The target is the transposase InsH N-terminal domain-containing protein from Eubacteriales.

Target sequence: MYSIDNQLKIEDFIFPYGELNQNNRWVKLTKIIPWNKFEARYAQKFINNGRPLKPFRIVLGSLIIKQKLNYSDRDTVEAIAENPYLQYFIGLKEFQH

Starting minibinder sequence: SEEEVELLLELLDIFMEIIEDLIRKYKEESDEKKRRRYRRYLRFLKDALKVLENTDNEEVRRRARKALRFILSGAGDDEEEEEEEEEEE

Predicted starting complex, target first:
Amino acid sequence: MYSIDNQLKIEDFIFPYGELNQNNRWVKLTKIIPWNKFEARYAQKFINNGRPLKPFRIVLGSLIIKQKLNYSDRDTVEAIAENPYLQYFIGLKEFQH
Amino acid sequence: SEEEVELLLELLDIFMEIIEDLIRKYKEESDEKKRRRYRRYLRFLKDALKVLENTDNEEVRRRARKALRFILSGAGDDEEEEEEEEEEE
């Protein structure tokens, strides 16, 4: 089960193979997107019926990645799995294989 | 700052491209499960755009409003999102 943090900073992202570059385009884009405001507005519209809400940042972030890279759904999933900057962009707290 | 505005404008261009693609798919699709998925994705974008509409930059607000109107005209005689879920429950 993934844990999503809409306030995640790059320095809090766990990557075991070294430090990530804070000048990366995805890191800069992450900083300017108001993820917590997006999530707050989205969450207001749903009555919780005992099921977890879909993670807003993962869904929207994946759509952005797919469009920006001009990838298929499959290539987008593969790119996220291989790229710690993309995992950070969609809100994962640590690098997942 | 100027870089932040440029990034937000780029984001809004990406949003518009996603919206256009989703509306086209929605109009072409006959499978009701897929149509509901496209509408759901458009709701994510609508919520994000409503946040961006309240920014202090006039061009960001203008583009956010334009994108919102485009969603309404292309996919959106369905009601505003309701608190009650209409999906499989």

All structures and binding outcomes here are computed predictions, with no affinity measurements behind them.

Problem: In the binder's second helix, K46 grazes target K45, and K50 rests against the like-charged target R41. Does K46H+K50A favour predicted binding or disfavour it?

Solution: Favours it, and this variant becomes the parent sequence. H46 makes no steady contact, and A50 only brushes target R41. Relief of charge repulsion is a likely reason, though the pair leaves each change's share unknown.

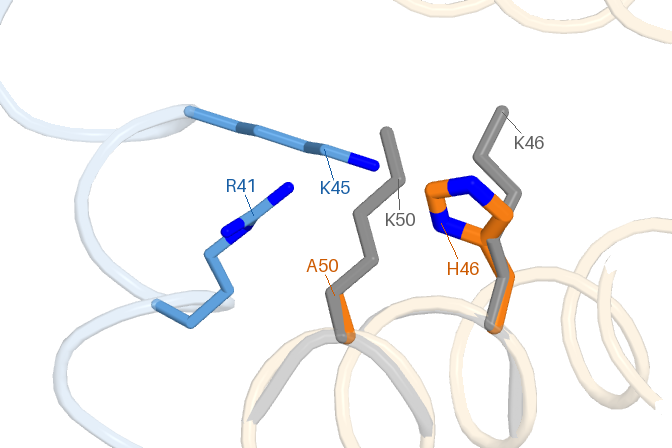
K46H+K50A near target R41 and K45, with old side chains gray, new ones orange and target residues blue. Only one of the repeated predictions is pictured each time, with dashes for its possible hydrogen bonds; the discussion ignores those that don't recur across predictions.

Problem: Binder D47, in the second helix, lies against target R41 and Y42 and forms a salt bridge with target K45. Can D47A be regarded as beneficial for modelled engagement of the target?

Solution: Yes, and the parent sequence now includes it. A47 keeps the packing without the salt bridge. Binder R43 gains target F46, while binder L52 loses target P34. Burying a carboxylate here may cost more than the bridge repays, and alanine also suits a helix.

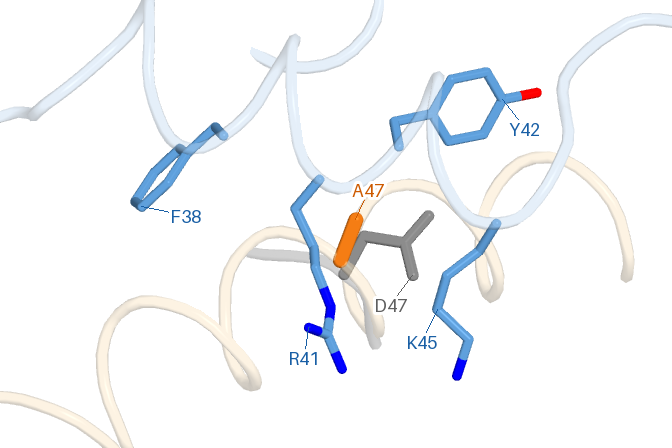
D47A beside target F38, R41, Y42 and K45.

Problem: The neighbouring binder residue, A48, sits against target F38. What is the expected affinity change for the A48L variant?

Solution: A large decrease, so A48 stays. Leucine also reaches target F56 and L60, and other contacts shift: binder Y41, L45 and A47 lose target V59, L60 and Y42, respectively. The bulkier side chain probably wedges the helix out of its close fit.

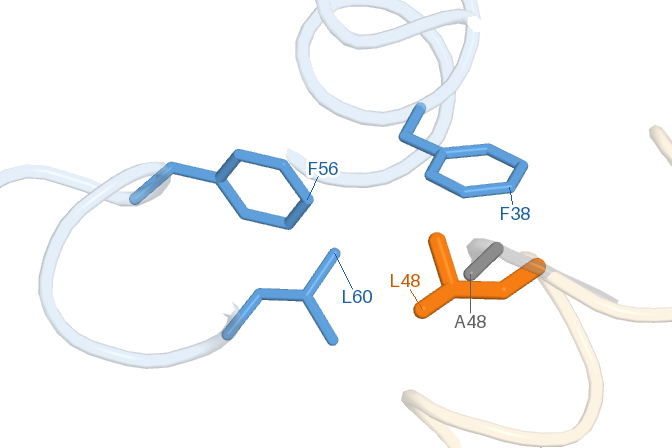
A48L among target F38, F56 and L60.

Problem: In the first helix, binder L7 touches target K28 and I32. Is the predicted effect of L7M on affinity enhancing, neutral or detrimental?

Solution: Neutral, and L7 is kept. Methionine holds those contacts and adds target L29, so a flexible hydrophobic chain of similar size seems to serve equally well.

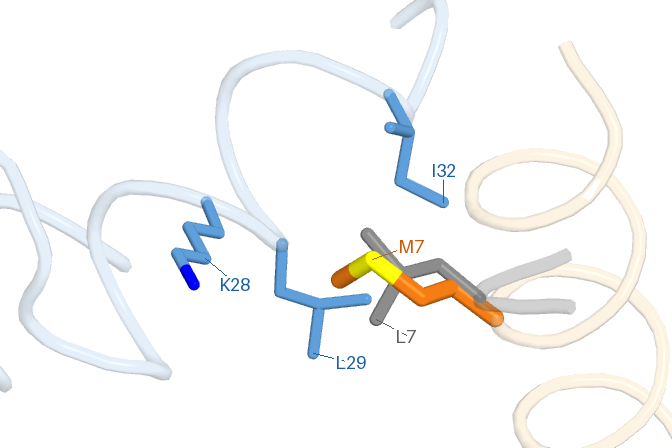
L7M with target K28, L29 and I32.

Problem: Binder R40, in the second helix, leans on target loop residue L53. Does R40S favour or disfavour computed binding?

Solution: Neither, it seems, and the parent sequence stands. Serine has no lasting contact with the target, suggesting that the arginine's packing contributes little.

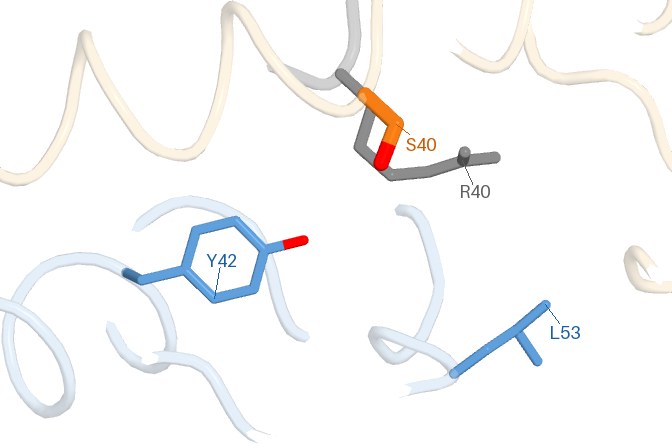
R40S near target Y42 and L53.

Problem: Binder L7 meets target K28 and I32, and binder A47 meets target R41 and Y42. Is L7Y+A47P predicted to benefit engagement?

Solution: No, it is strongly detrimental and is dropped. Y7 adds target L29 and P47 adds target K45, but binder E17 loses its hydrogen bond to target Q67, and binder Y41 and R43 lose target V59 and F46. Proline may distort the helix, or tyrosine may crowd its site.

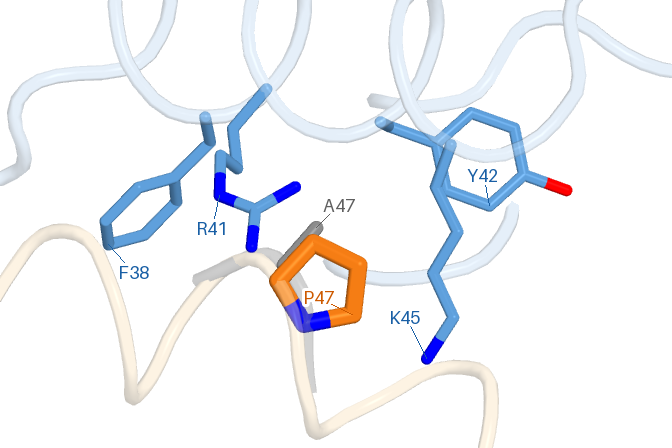
A47P beside target F38, R41, Y42 and K45.

Problem: Binder E4 touches target I32, and binder L11 touches target I33 and I64. Binder E17 hydrogen-bonds to target Q67, and binder R43 lies on target F46. What affinity change is expected for E4F+L11W+E17Q+R43V?

Solution: A large decrease, so the parent sequence is retained. The variant has no reliably predicted placement, leaving no contacts to interpret. Tryptophan could overfill the hydrophobic site at position 11, but no single change can be blamed.

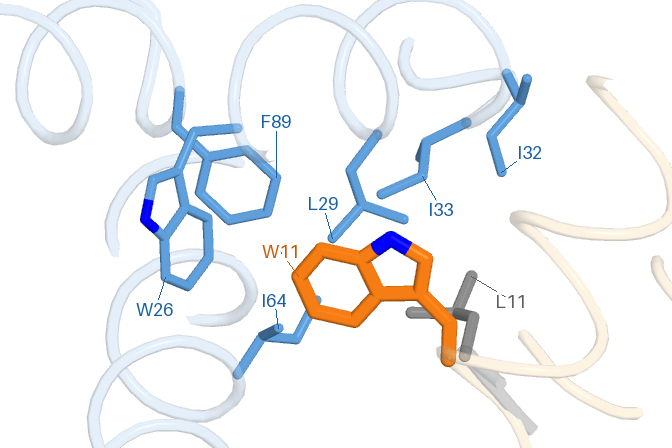
L11W overlaid on the parent sequence's pose, with target W26, L29, I32, I33, I64 and F89.

Problem: Binder Y41 covers target V59 and L63, and binder H46 now touches target K45. How should the modelled effect of Y41F+H46M be classified?

Solution: As neutral, and neither change is kept. F41 preserves the packing, while M46 finds no stable partner. The tyrosine hydroxyl appears dispensable against these aliphatic residues.

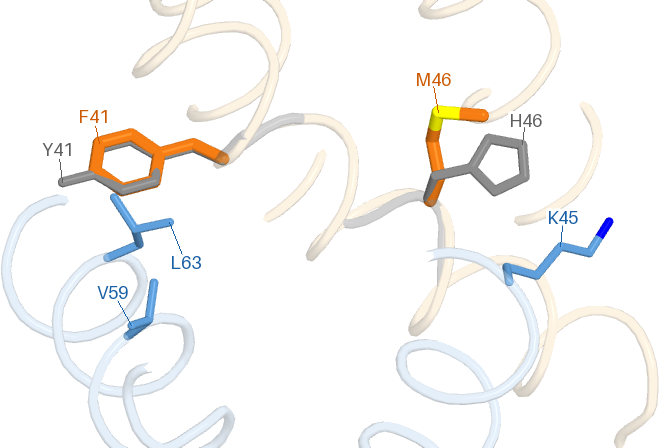
Y41F+H46M with target K45, V59 and L63.

Problem: Binder H46 rests on target K45. Does H46K, a return to the starting residue, favour or disfavour predicted binding?

Solution: Neither, apparently, so H46 remains. The lysine settles against target F46. This indifference suggests that K50A supplies most of the gain from K46H+K50A.

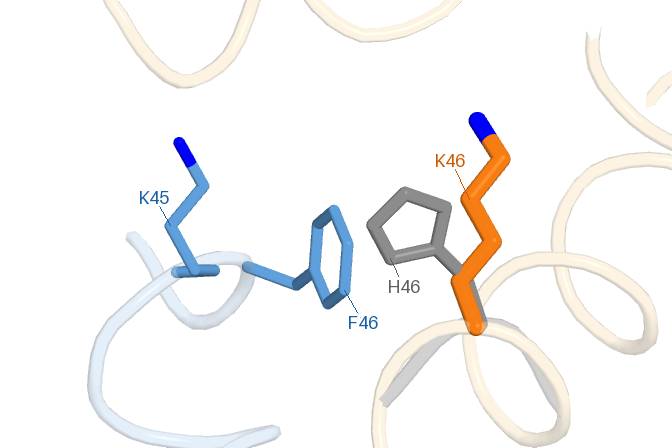
H46K near target K45 and F46.

Problem: In the second helix, binder R43 contacts target F46, and binder F44 contacts target Y42, F56 and V59. Can R43Q+F44A be expected to benefit engagement?

Solution: No, it is inconsequential and is set aside. Q43 skims target Y42 and F46, while A44 keeps target Y42 and F56 but loses V59. A large ring at position 44 seems unnecessary despite its hydrophobic surroundings.

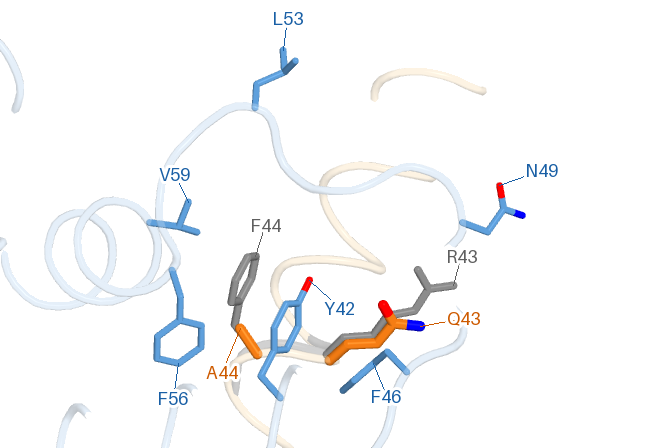
R43Q+F44A with target Y42, F46, N49, L53, F56 and V59.

Problem: Binder E17 hydrogen-bonds to target Q67, while binder R36 has no steady partner. Binder R43 touches target F46, and binder F44 touches target Y42, F56 and V59. What is the expected affinity change for E17K+R36E+R43N+F44H?

Solution: An increase, making this the new parent sequence. K17 lies against target Q67 without the hydrogen bond, E36 makes no steady contact, and N43 and H44 keep their predecessors' partners. The contacts do not explain the gain. Less positive charge on the second helix might suit this basic target surface, but no change is isolated.

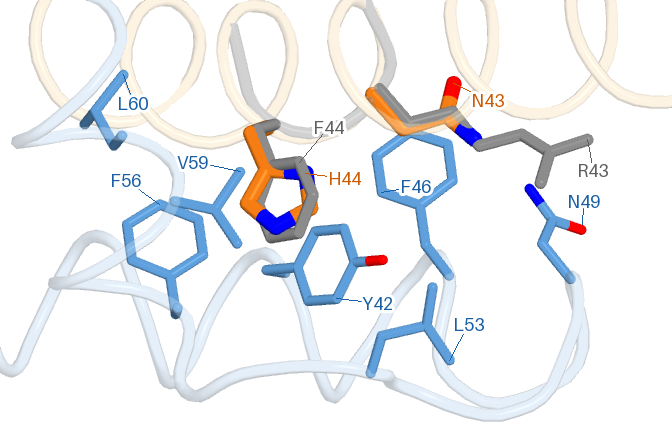
R43N+F44H with target Y42, F46, N49, L53, F56, V59 and L60.

Problem: Near the start of the first helix, binder E4 touches target I32. Is E4R enhancing, neutral or detrimental for computed affinity?

Solution: Neutral, so E4 stays. Arginine touches the same residue, suggesting that charge matters little here.

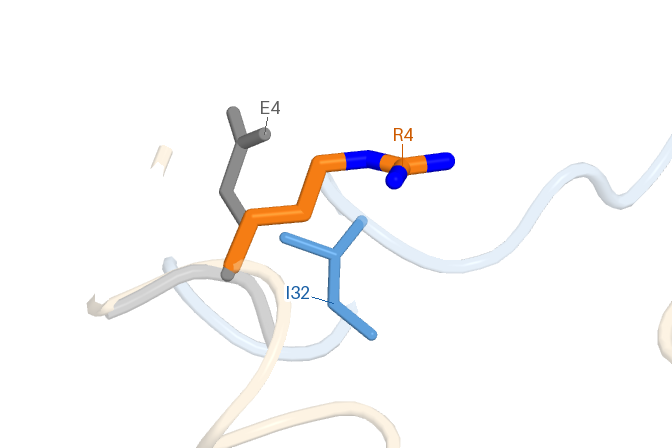
E4R beside target I32.

Problem: Binder E4 lies on target I32, and binder I14 nestles against target I64, Q67 and K68. Does E4G+I14S favour or disfavour modelled binding?

Solution: Neither, it seems, and the parent sequence is unchanged. G4 hardly reaches target I32, and S14 hydrogen-bonds to target Q67 and K68. Binder E10 loses its salt bridges to target R25 and K68. The new polar contacts may offset the losses, or those losses may matter little.

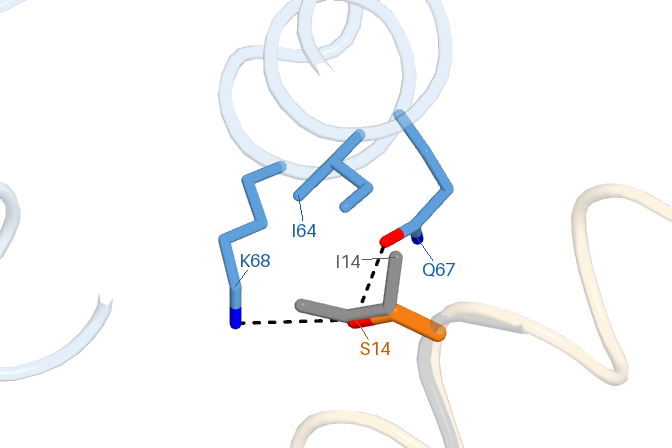
I14S with target I64, Q67 and K68.

Problem: In the parent sequence, binder E10 forms salt bridges from the first helix to target R25 and K68. Is E10V predicted to be beneficial?

Solution: No, it is inconsequential, and E10 is kept. Valine makes no steady contact, so the bridges appear to add little, perhaps because water competes for these charges.

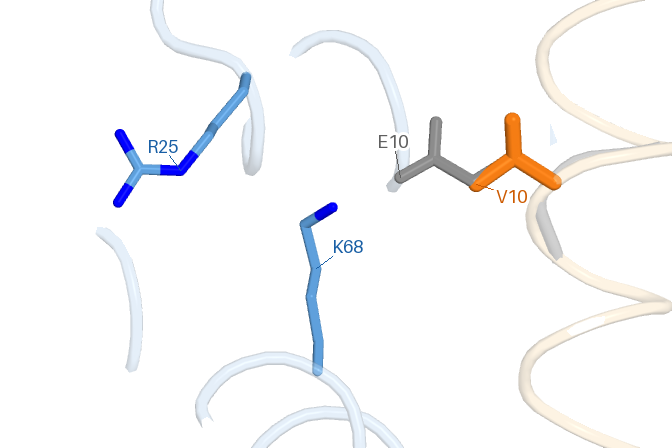
E10V near target R25 and K68.

Problem: Binder L7 contacts target K28 and I32, and binder I14 contacts target I64, Q67 and K68. Binder I18 meets target L63, I64 and Q67, and binder L52 meets target F38. What affinity change is expected for L7I+I14V+I18F+L52A?

Solution: A large decrease, and the variant is discarded. No trustworthy bound arrangement emerges. Crowding by F18 or lost packing at A52 could contribute, but the changes cannot be separated.

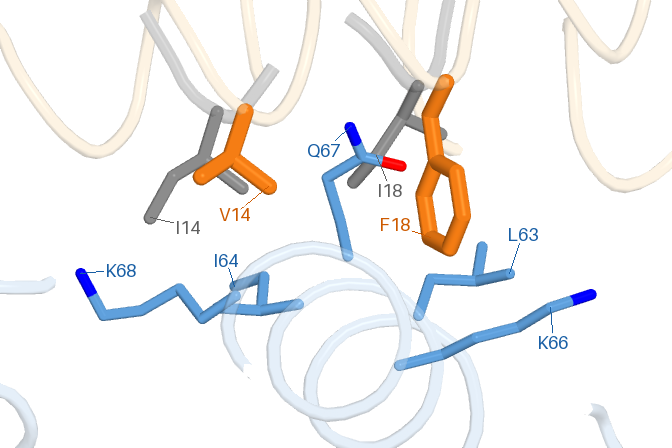
I14V+I18F with target L63, I64, K66, Q67 and K68.

Problem: Binder L52, in the second helix, rests on target F38. Is the predicted effect of L52M enhancing, neutral or detrimental?

Solution: Neutral, leaving L52 in place. Methionine meets the same ring and presumably offers a comparable hydrophobic surface.

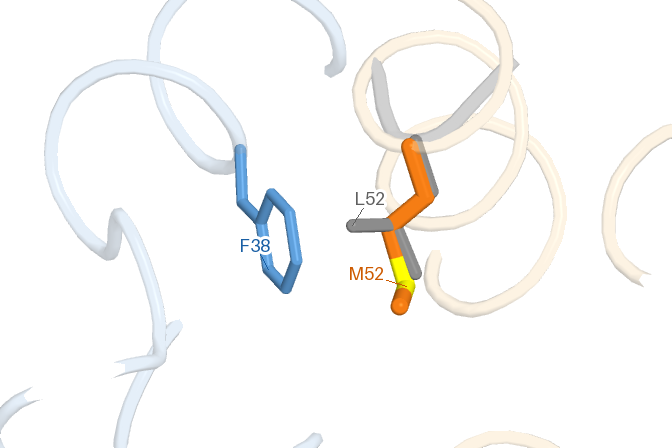
L52M against target F38.

Problem: Binder E10 pairs with target R25 and K68, and binder I18 touches target L63, I64 and Q67. Binder N43 and L45 touch target F46 and L60, respectively. Does E10R+I18V+N43F+L45I favour or disfavour computed binding?

Solution: Neither, it seems, so none is carried forward. R10 has no steady partner, V18 keeps only target Q67, and I45 just grazes target L60. F43 adds target Y42, which might compensate for the thinner packing elsewhere.

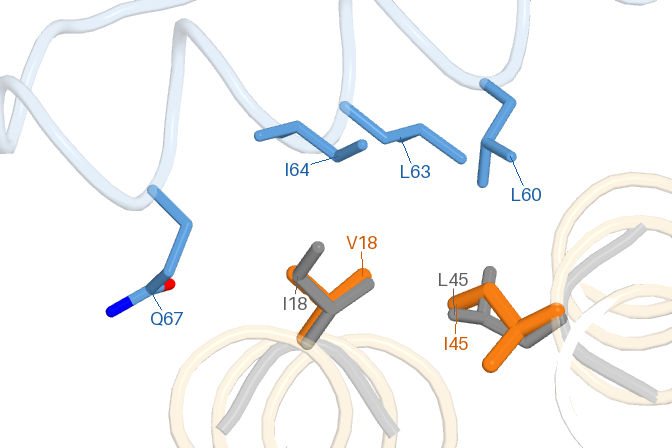
I18V+L45I with target L60, L63, I64 and Q67.

Problem: Binder E3 forms a salt bridge with target K28, and binder Y41 lies across target V59 and L63. Can E3Q+Y41V be regarded as beneficial for modelled engagement?

Solution: No, it is inconsequential, and the parent sequence holds. Q3 makes no lasting contact, and V41 retains only target L63. Binder E10 and I18 also lose target R25 and I64, respectively. Neither the bridge nor the ring appears essential.

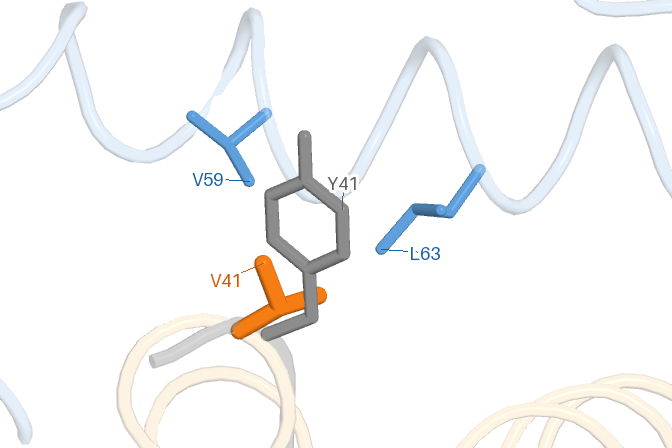
Y41V near target V59 and L63.

Problem: Binder I14 sits against target I64, Q67 and K68. What is the expected affinity change for I14T?

Solution: None to speak of, so I14 stays. Threonine touches only target Q67, binder L7 loses target K28, and binder E10 loses its salt bridges. As with serine, this partly polar site seems to tolerate a small hydroxyl-bearing residue.

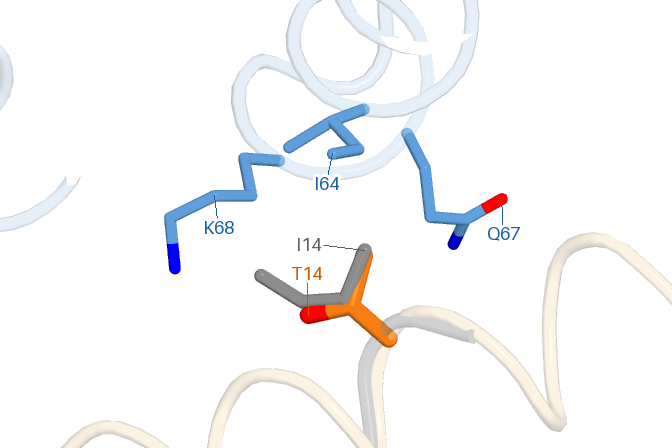
I14T with target I64, Q67 and K68.

The best design overall carries E17K+R36E+R43N+F44H+K46H+D47A+K50A. It has a confidently modelled interface and is predicted to bind far better than the starting design.

Final sequence: SEEEVELLLELLDIFMKIIEDLIRKYKEESDEKKRERYRRYLNHLHAALAVLENTDNEEVRRRARKALRFILSGAGDDEEEEEEEEEEE

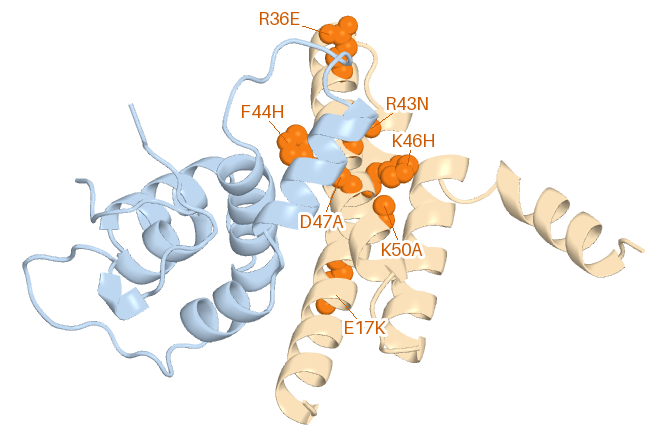
The final complex, with the target pale blue, the binder pale orange and side chains that differ from the start as orange spheres.

The predictions favour two helices fitted closely to the target's hydrophobic surface. On the first, aliphatic and aromatic binder residues L7, L8, L11, F15 and I18 cover target I32, I33, L60, L63 and I64. On the second, binder Y41, H44, L45, A48, V51 and L52 cover target F38, Y42, F56, V59, L60 and L63. Binder L8, F15 and V51 are never varied, so their importance is inferred from contacts alone.

The clearest computed preference is for small, uncharged side chains facing target F38, R41 and Y42: alanine at binder positions 47, 48 and probably 50. Leucine or methionine suits positions 7 and 52. Positions 4, 14, 41, 43, 44 and 46 accept varied side chains, and the salt bridges from binder E3 and E10 appear optional.

The predictions argue against added bulk at binder position 48, aspartate at 47 and probably positive charge beside target R41. Proline at 47 and large rings at 7, 11 or 18 also call for caution, though each appears only alongside other changes.